# Substitutions in a minibinder against a STAS/SEC14 domain-containing protein

The target is a STAS/SEC14 domain-containing protein from Bacillales, or possibly one domain of it, and the binder has 67 residues.

Target sequence: MTLPISEVQLADMSGIEVKYYIGAAANRTYDKILLIAYAGQYGFGSSGNSDARFMSAMGVAAMEAWDPSGVILDWSELHYEWGDMLDIVLDIGSAKDVEEPFPLAVIVGPHCEEAVRTLLLGIHSTESLDKFDWVHRDRESAWRYIEAQLAAYA

Starting binder: GISEKQIKNAVDMLIYAVDKKGDPERAADALQDEVNELGEDLLDLMLDYIEENNLSQEVYDLIEDFQ

A model of the two together, with the target as the first chain:
Amino acid sequence: MTLPISEVQLADMSGIEVKYYIGAAANRTYDKILLIAYAGQYGFGSSGNSDARFMSAMGVAAMEAWDPSGVILDWSELHYEWGDMLDIVLDIGSAKDVEEPFPLAVIVGPHCEEAVRTLLLGIHSTESLDKFDWVHRDRESAWRYIEAQLAAYA
Amino acid sequence: GISEKQIKNAVDMLIYAVDKKGDPERAADALQDEVNELGEDLLDLMLDYIEENNLSQEVYDLIEDFQ
Repeated sequence: MTLPISEVQLADMSGIEVKYYIGAAANRTYDKILLIAYAGQYGFGSSGNSDARFMSAMGVAAMEAWDPSGVILDWSELHYEWGDMLDIVLDIGSAKDVEEPFPLAVIVGPHCEEAVRTLLLGIHSTESLDKFDWVHRDRESAWRYIEAQLAAYA
Repeated sequence: GISEKQIKNAVDMLIYAVDKKGDPERAADALQDEVNELGEDLLDLMLDYIEENNLSQEVYDLIEDFQ
């Protein structure tokens, strides 16, 4: 072997754990909703860039594999304090619908909520995440939001 | 080159770590990571940005001492 290659694994990019759950929206059996649960430590500042790329890659792969009609990013077990690159994970559905925004919700937990607020609104803002209808704090609320979005598109 | 958004984000990160969290050692470590990612030209650009916008003197001093 003369090629300068080494074996790599996507899991080497990040210690963040990813779990996938999928189900049908109520009364819309062909409309699948994918929930992606992210858990673990997101690196501070640019040391978290590999975490963001991994989270995005795993999200895009899942979107391709299961082709859902809506997605929930469950960050309830994510430990995230600072890092602008996390916003690329919010874009995993953008390629699927050029005319309408792809239905997406985020669940925040106690170890990422303030940092997500800072990501979306800036360090100097005093506004609440409650201004975003797609930001939720539990799976049931996020699921109902996606179901409502799917019903509106019908 | 290094964009204005990248400079602003790096300065805001240090303001957060120093002024809000009171952790200058963590701020210096994070600054090293930003320099490794974006290049050493970042430091003078951050100093200029802080001066132009009348921002934290403590963050300014941290960047000068980092050099």

The site includes target loop residues F44, G45, E81, W82, I123 and H124, together with S46, S47, N49, D84 and R117 in helices. The binder meets it with helices 1 and 2. All structures and outcomes here come from computation, not from measurement. Each round modifies the running best, initially the starting binder, and is judged against it.

1. The binder receives K20R, L47I and N54G. K20, in helix 1, forms a salt bridge with target E114, while L47 in helix 3 and N54 in a loop have no lasting target contact. The combination is predicted to improve binding and becomes the running best. R20 gives up the salt bridge and lies near the positive target R117, but rests against target I123 and hydrogen-bonds to its backbone. The other two positions remain off the interface, though no substitution can be credited separately.

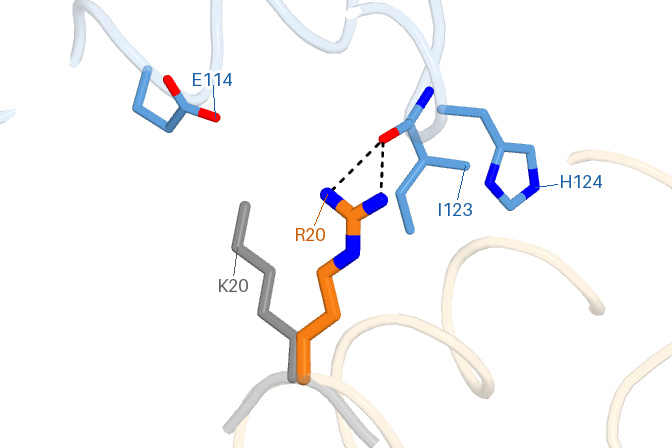
K20R beside target E114, I123 and H124, with the old side chain gray, the new one orange and target residues blue. Here and below, any dashes link polar atoms that lie close in one sampled model; some don't hold up in repeat predictions, and the text doesn't count them.

2. E34A removes a helix 2 carboxylate that hydrogen-bonds to both the backbone and side chain of target S46. This is predicted to impair binding severely. No reliable bound arrangement emerges, suggesting that these bonds help position the binder.

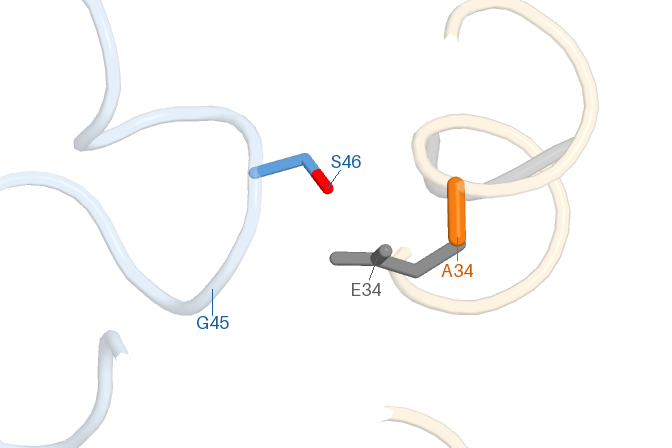
E34A with target G45 and S46.

3. K21E reverses the charge of a helix 1 residue that only grazes target E81. The complex is predicted to be greatly destabilized. The new glutamate sits near target E81, so repulsion between the carboxylates is the likely cause.

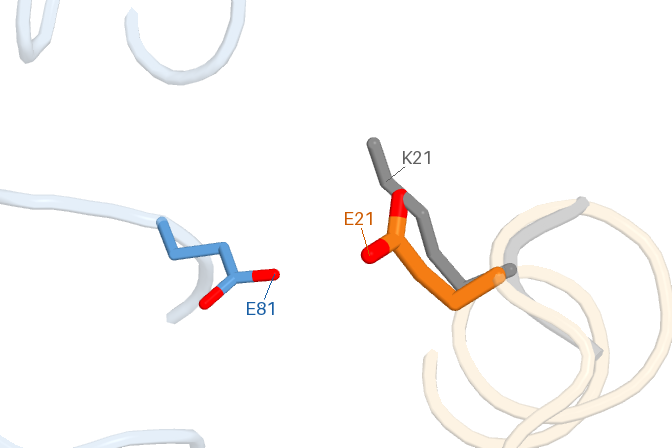
K21E with target E81.

4. R26, in helix 2, lies against target F44 and forms a salt bridge with target E81. R26K is predicted to leave binding essentially unchanged, and R26 stays. Lysine makes both contacts, presumably because it too has an aliphatic stem and a positive tip.

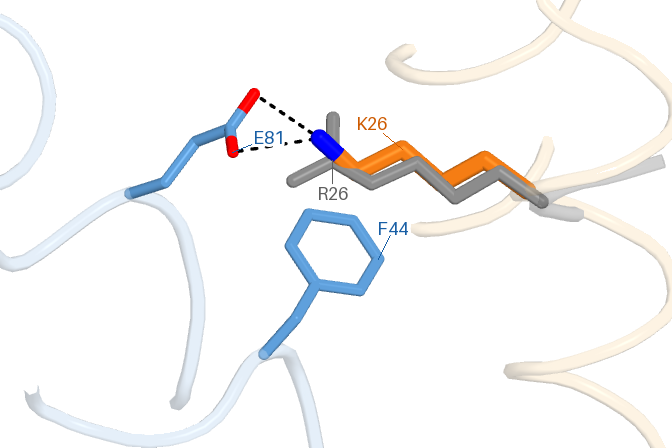
R26K with target F44 and E81.

5. R26W puts an indole where arginine meets target F44 and E81. It is predicted to destabilize the complex strongly. Tryptophan touches both and hydrogen-bonds to E81, but binder Y16 leaves them for target E114 and T118. The lost charge and the disturbed neighbor may both contribute.

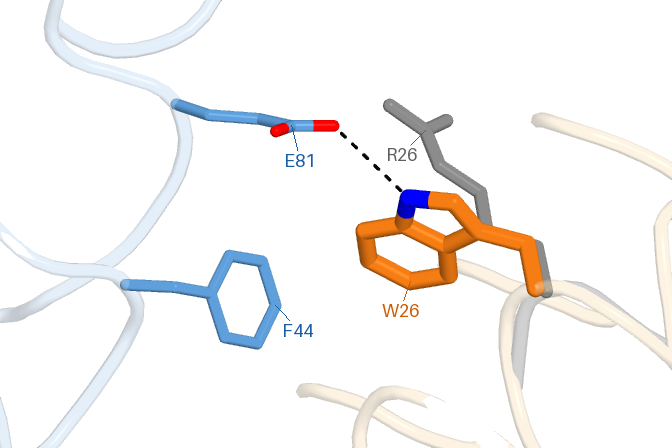
R26W with target F44 and E81, the old binder superimposed on the new pose.

6. R20V shortens the side chain that lies near target R117 and bonds to the backbone of target I123. Binding is predicted to be greatly impaired. Valine only brushes I123, and binder Y16 loses target F44 and E81, although binder E34 and E37 gain packing against target S46. The damage may therefore extend along helix 1.

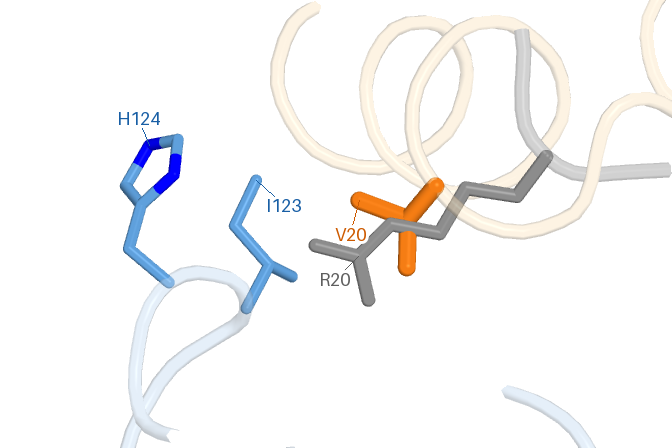
R20V with target I123 and H124.

7. K5L, R26Q and E34D come together. K5, in helix 1, skims target D84 and D87, R26 engages target F44 and E81, and E34 bonds to target S46. The set is predicted to destabilize the complex substantially. D34 keeps the hydrogen bonds and nestles against target G45 and S46, but L5 and Q26 make no lasting contact. Binder K21 pairs with target E81, and binder I15 leaves target I123. Losing R26 is a plausible cause, though it is not isolated here.

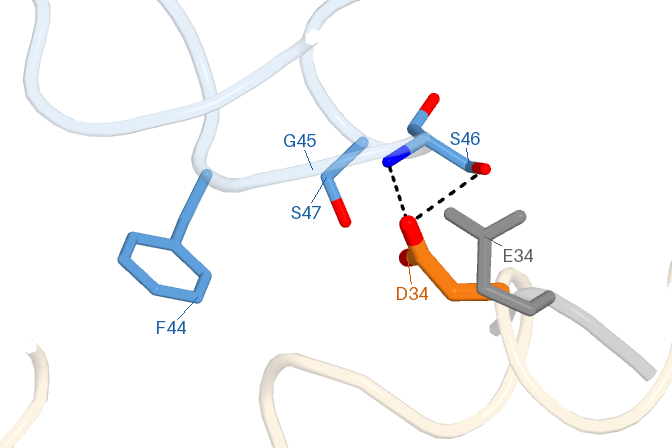
E34D with target F44, G45, S46 and S47.

8. R26H replaces the partner of target F44 and E81 with a shorter, mostly neutral residue. It is predicted to impair binding. Histidine retains only the F44 contact, while binder K21 pairs with target E81 and binder E34 and E37 settle against target S46. These gains apparently do not repay the lost salt bridge.

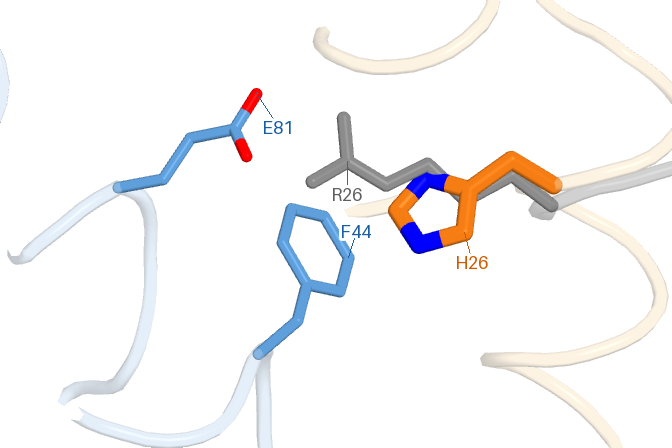
R26H with target F44 and E81.

9. This round combines M13Q, E34F and I47L. M13, in helix 1, rests against target F44 and W82, E34 bonds to target S46, and I47 is off the interface. The complex is predicted to be severely destabilized, and the binder cannot be placed with confidence. A polar amide may suit the aromatic patch poorly, and a phenyl ring cannot replace glutamate's hydrogen bonds, but the effects are inseparable.

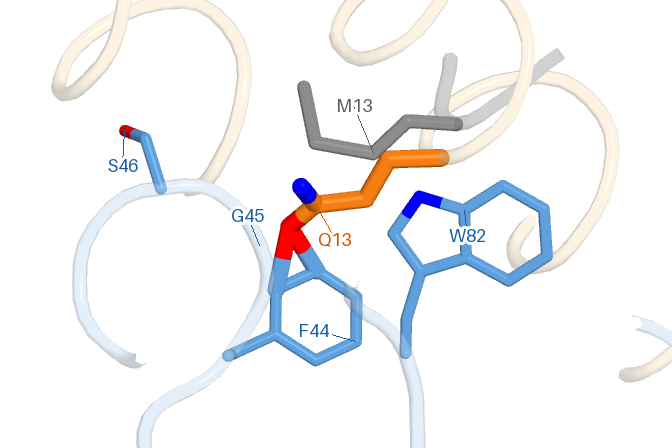
M13Q with target F44, G45, S46 and W82.

10. M13E, D19E and E34F alter the same contacts with target F44, W82 and S46, plus a helix 1 aspartate with no regular target partner. Together they are predicted to impair binding greatly. Again there is no dependable pose. Burying a charge against aromatic rings is probably costly, although E34F, shared with round 9, could account for both results.

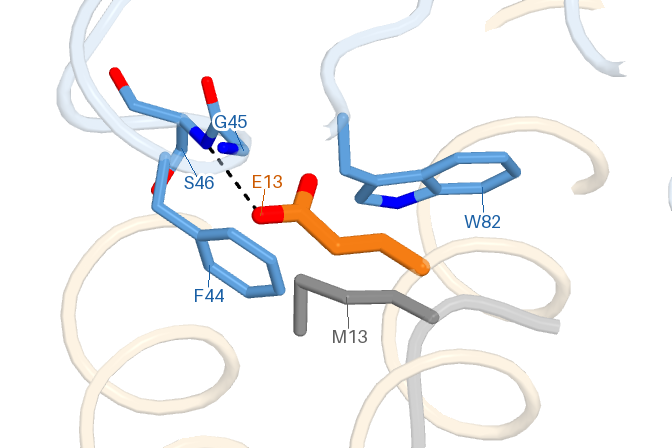
M13E with target F44, G45, S46 and W82.

11. K5A trims the lysine that lightly touches target D84 and D87. It is predicted to stabilize the complex and is carried forward. Alanine makes no persistent target contact, so the contacts do not explain the gain. Its preference for helices is one possible reason.

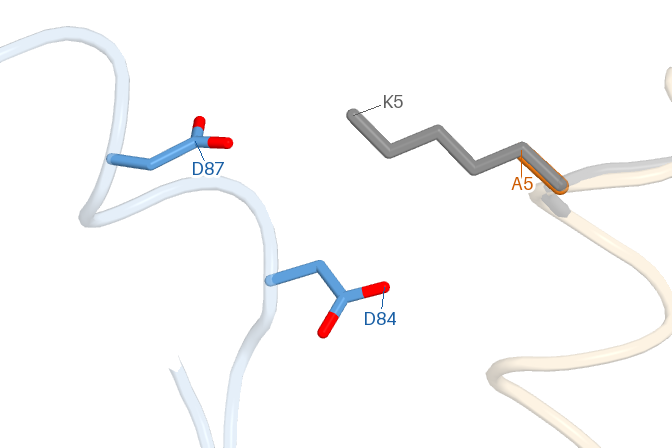
K5A with target D84 and D87.

12. Y16R replaces the helix 1 tyrosine that lies against target F44, E81 and W82 and hydrogen-bonds to E81. Binding is predicted to be severely impaired, with no trustworthy pose. Although arginine could in principle pair with E81, this surface seems to need the shape of the aromatic ring.

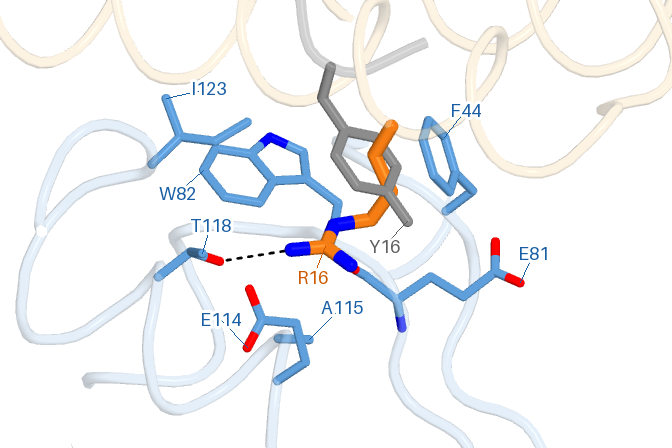
Y16R with target residues including F44, E81, W82 and I123.

13. R26Y substitutes a phenol for the side chain contacting target F44 and E81. This is predicted to destabilize the complex greatly. The binder's placement becomes uncertain, so new contacts cannot be read, but the result fits a need for positive charge here.

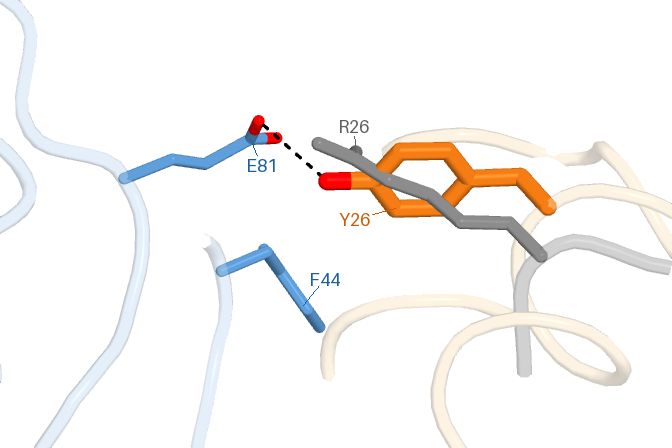
R26Y with target F44 and E81.

14. R26V offers target F44 and E81 a short, branched hydrocarbon in place of arginine. It is predicted to impair binding strongly. Valine still touches F44, while binder K21 takes up target E81 and binder I15 loses target I123. Nonpolar contact at position 26 appears insufficient by itself.

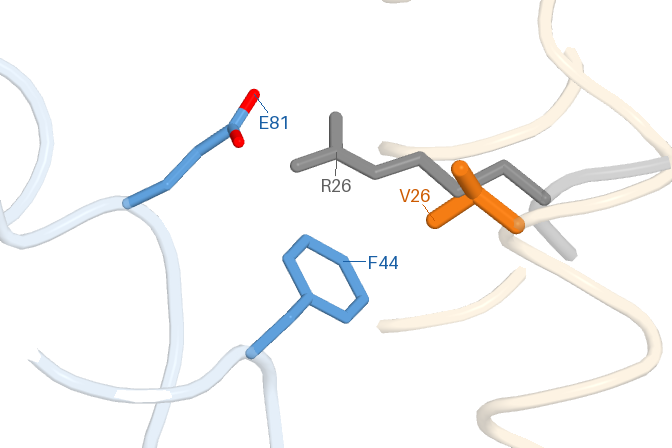
R26V with target F44 and E81.

15. I15V removes one carbon from a helix 1 residue resting on target I123. Predicted binding is about the same, and the running best keeps I15. Valine preserves the contact, so the extra carbon seems dispensable.

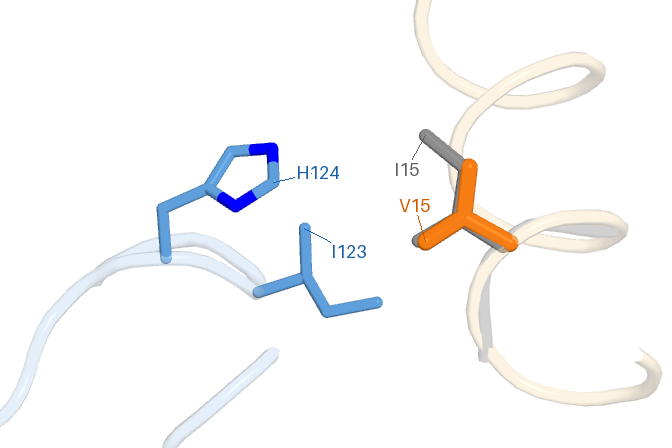
I15V with target I123 and H124.

16. R26A cuts the side chain that reaches target F44 and E81 back to a methyl group. The complex is predicted to be strongly destabilized. Alanine reaches neither, and binder K21 again pairs with E81, apparently an inadequate substitute for a salt bridge from position 26.

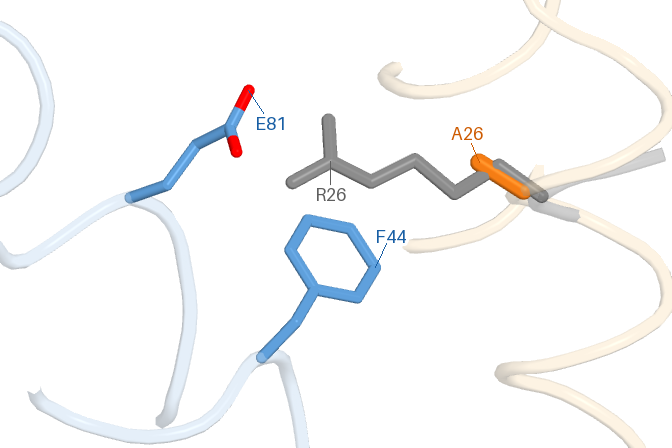
R26A with target F44 and E81.

17. E34A, now in the design carrying K5A, again removes the hydrogen bonds to target S46. As before, it is predicted to impair binding severely and yields no reliable pose. Agreement across both backgrounds supports an anchoring role for the carboxylate.

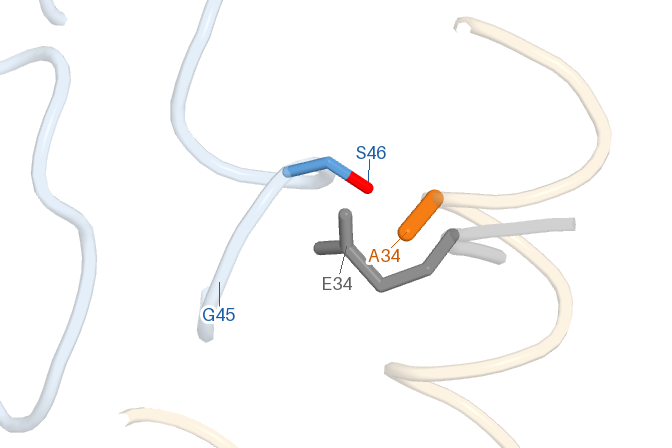
E34A with target G45 and S46.

18. R20A removes the arginine that, in the current model, sits near the like-charged target R117. It is predicted to destabilize the complex. Alanine has no sustained target contact. Relief of repulsion would suggest the opposite outcome, so the loss may instead reflect arginine's ability to reach target I123, seen in earlier models.

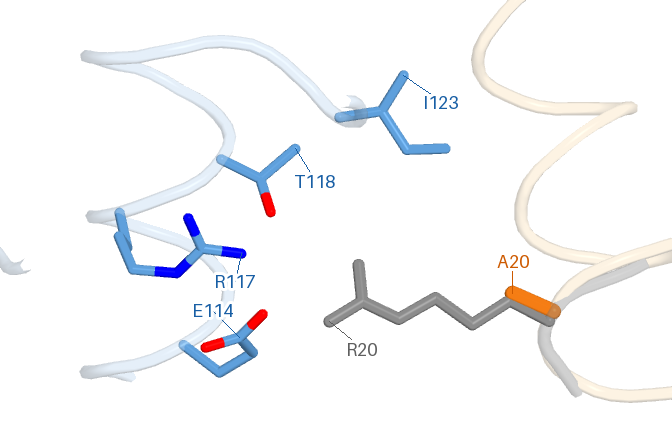
R20A with target E114, R117, T118 and I123.

19. A17L enlarges a helix 1 residue that scarcely reaches target F44. The substitution is predicted to improve binding and is kept. Leucine packs against the F44 ring, and binder E37 gains contact with target S46. The larger side chain probably buries more of the aromatic surface.

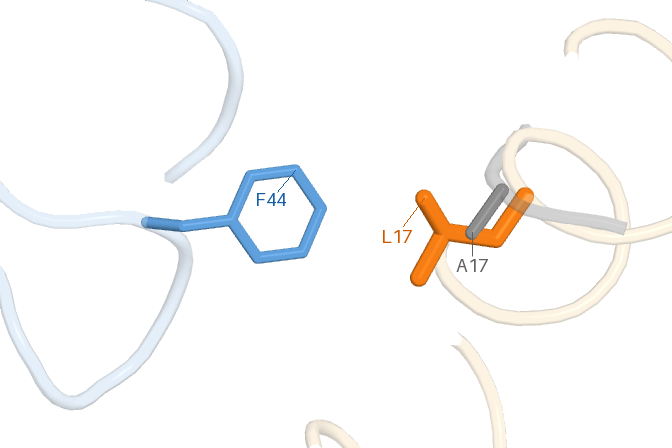
A17L with target F44.

The best design overall carries K5A, A17L, K20R, L47I and N54G. It is predicted to bind far better than the starting binder, and its interface is modelled with confidence.

Final binder: GISEAQIKNAVDMLIYLVDRKGDPERAADALQDEVNELGEDLLDLMIDYIEENGLSQEVYDLIEDFQ

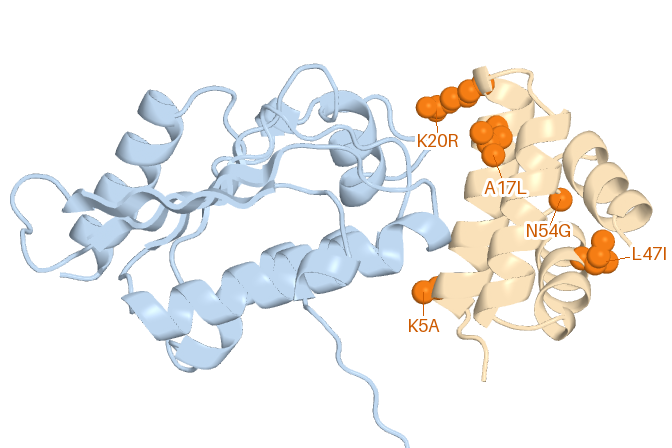
The final complex, with the target pale blue, the binder pale orange and side chains that differ from the start as orange spheres.

The predictions favor a binder that covers target F44 and W82 with nonpolar and aromatic groups, notably tyrosine at 16 and leucine at 17. Binder M13 and A30 also line this patch, though neither is tested alone. Position 26 calls for a long, positive side chain, arginine or lysine, that lies against target F44 while pairing with target E81. Position 34 favors a carboxylate that hydrogen-bonds to target S46. Beside target I123, arginine is preferred at 20, and either isoleucine or valine serves at 15. At the periphery, alanine is favored over lysine at 5.

The predictions disfavor neutral residues at 26, whether small or aromatic, as well as alanine at 34, arginine at 16, short side chains at 20 and a negative charge at 21, next to target E81.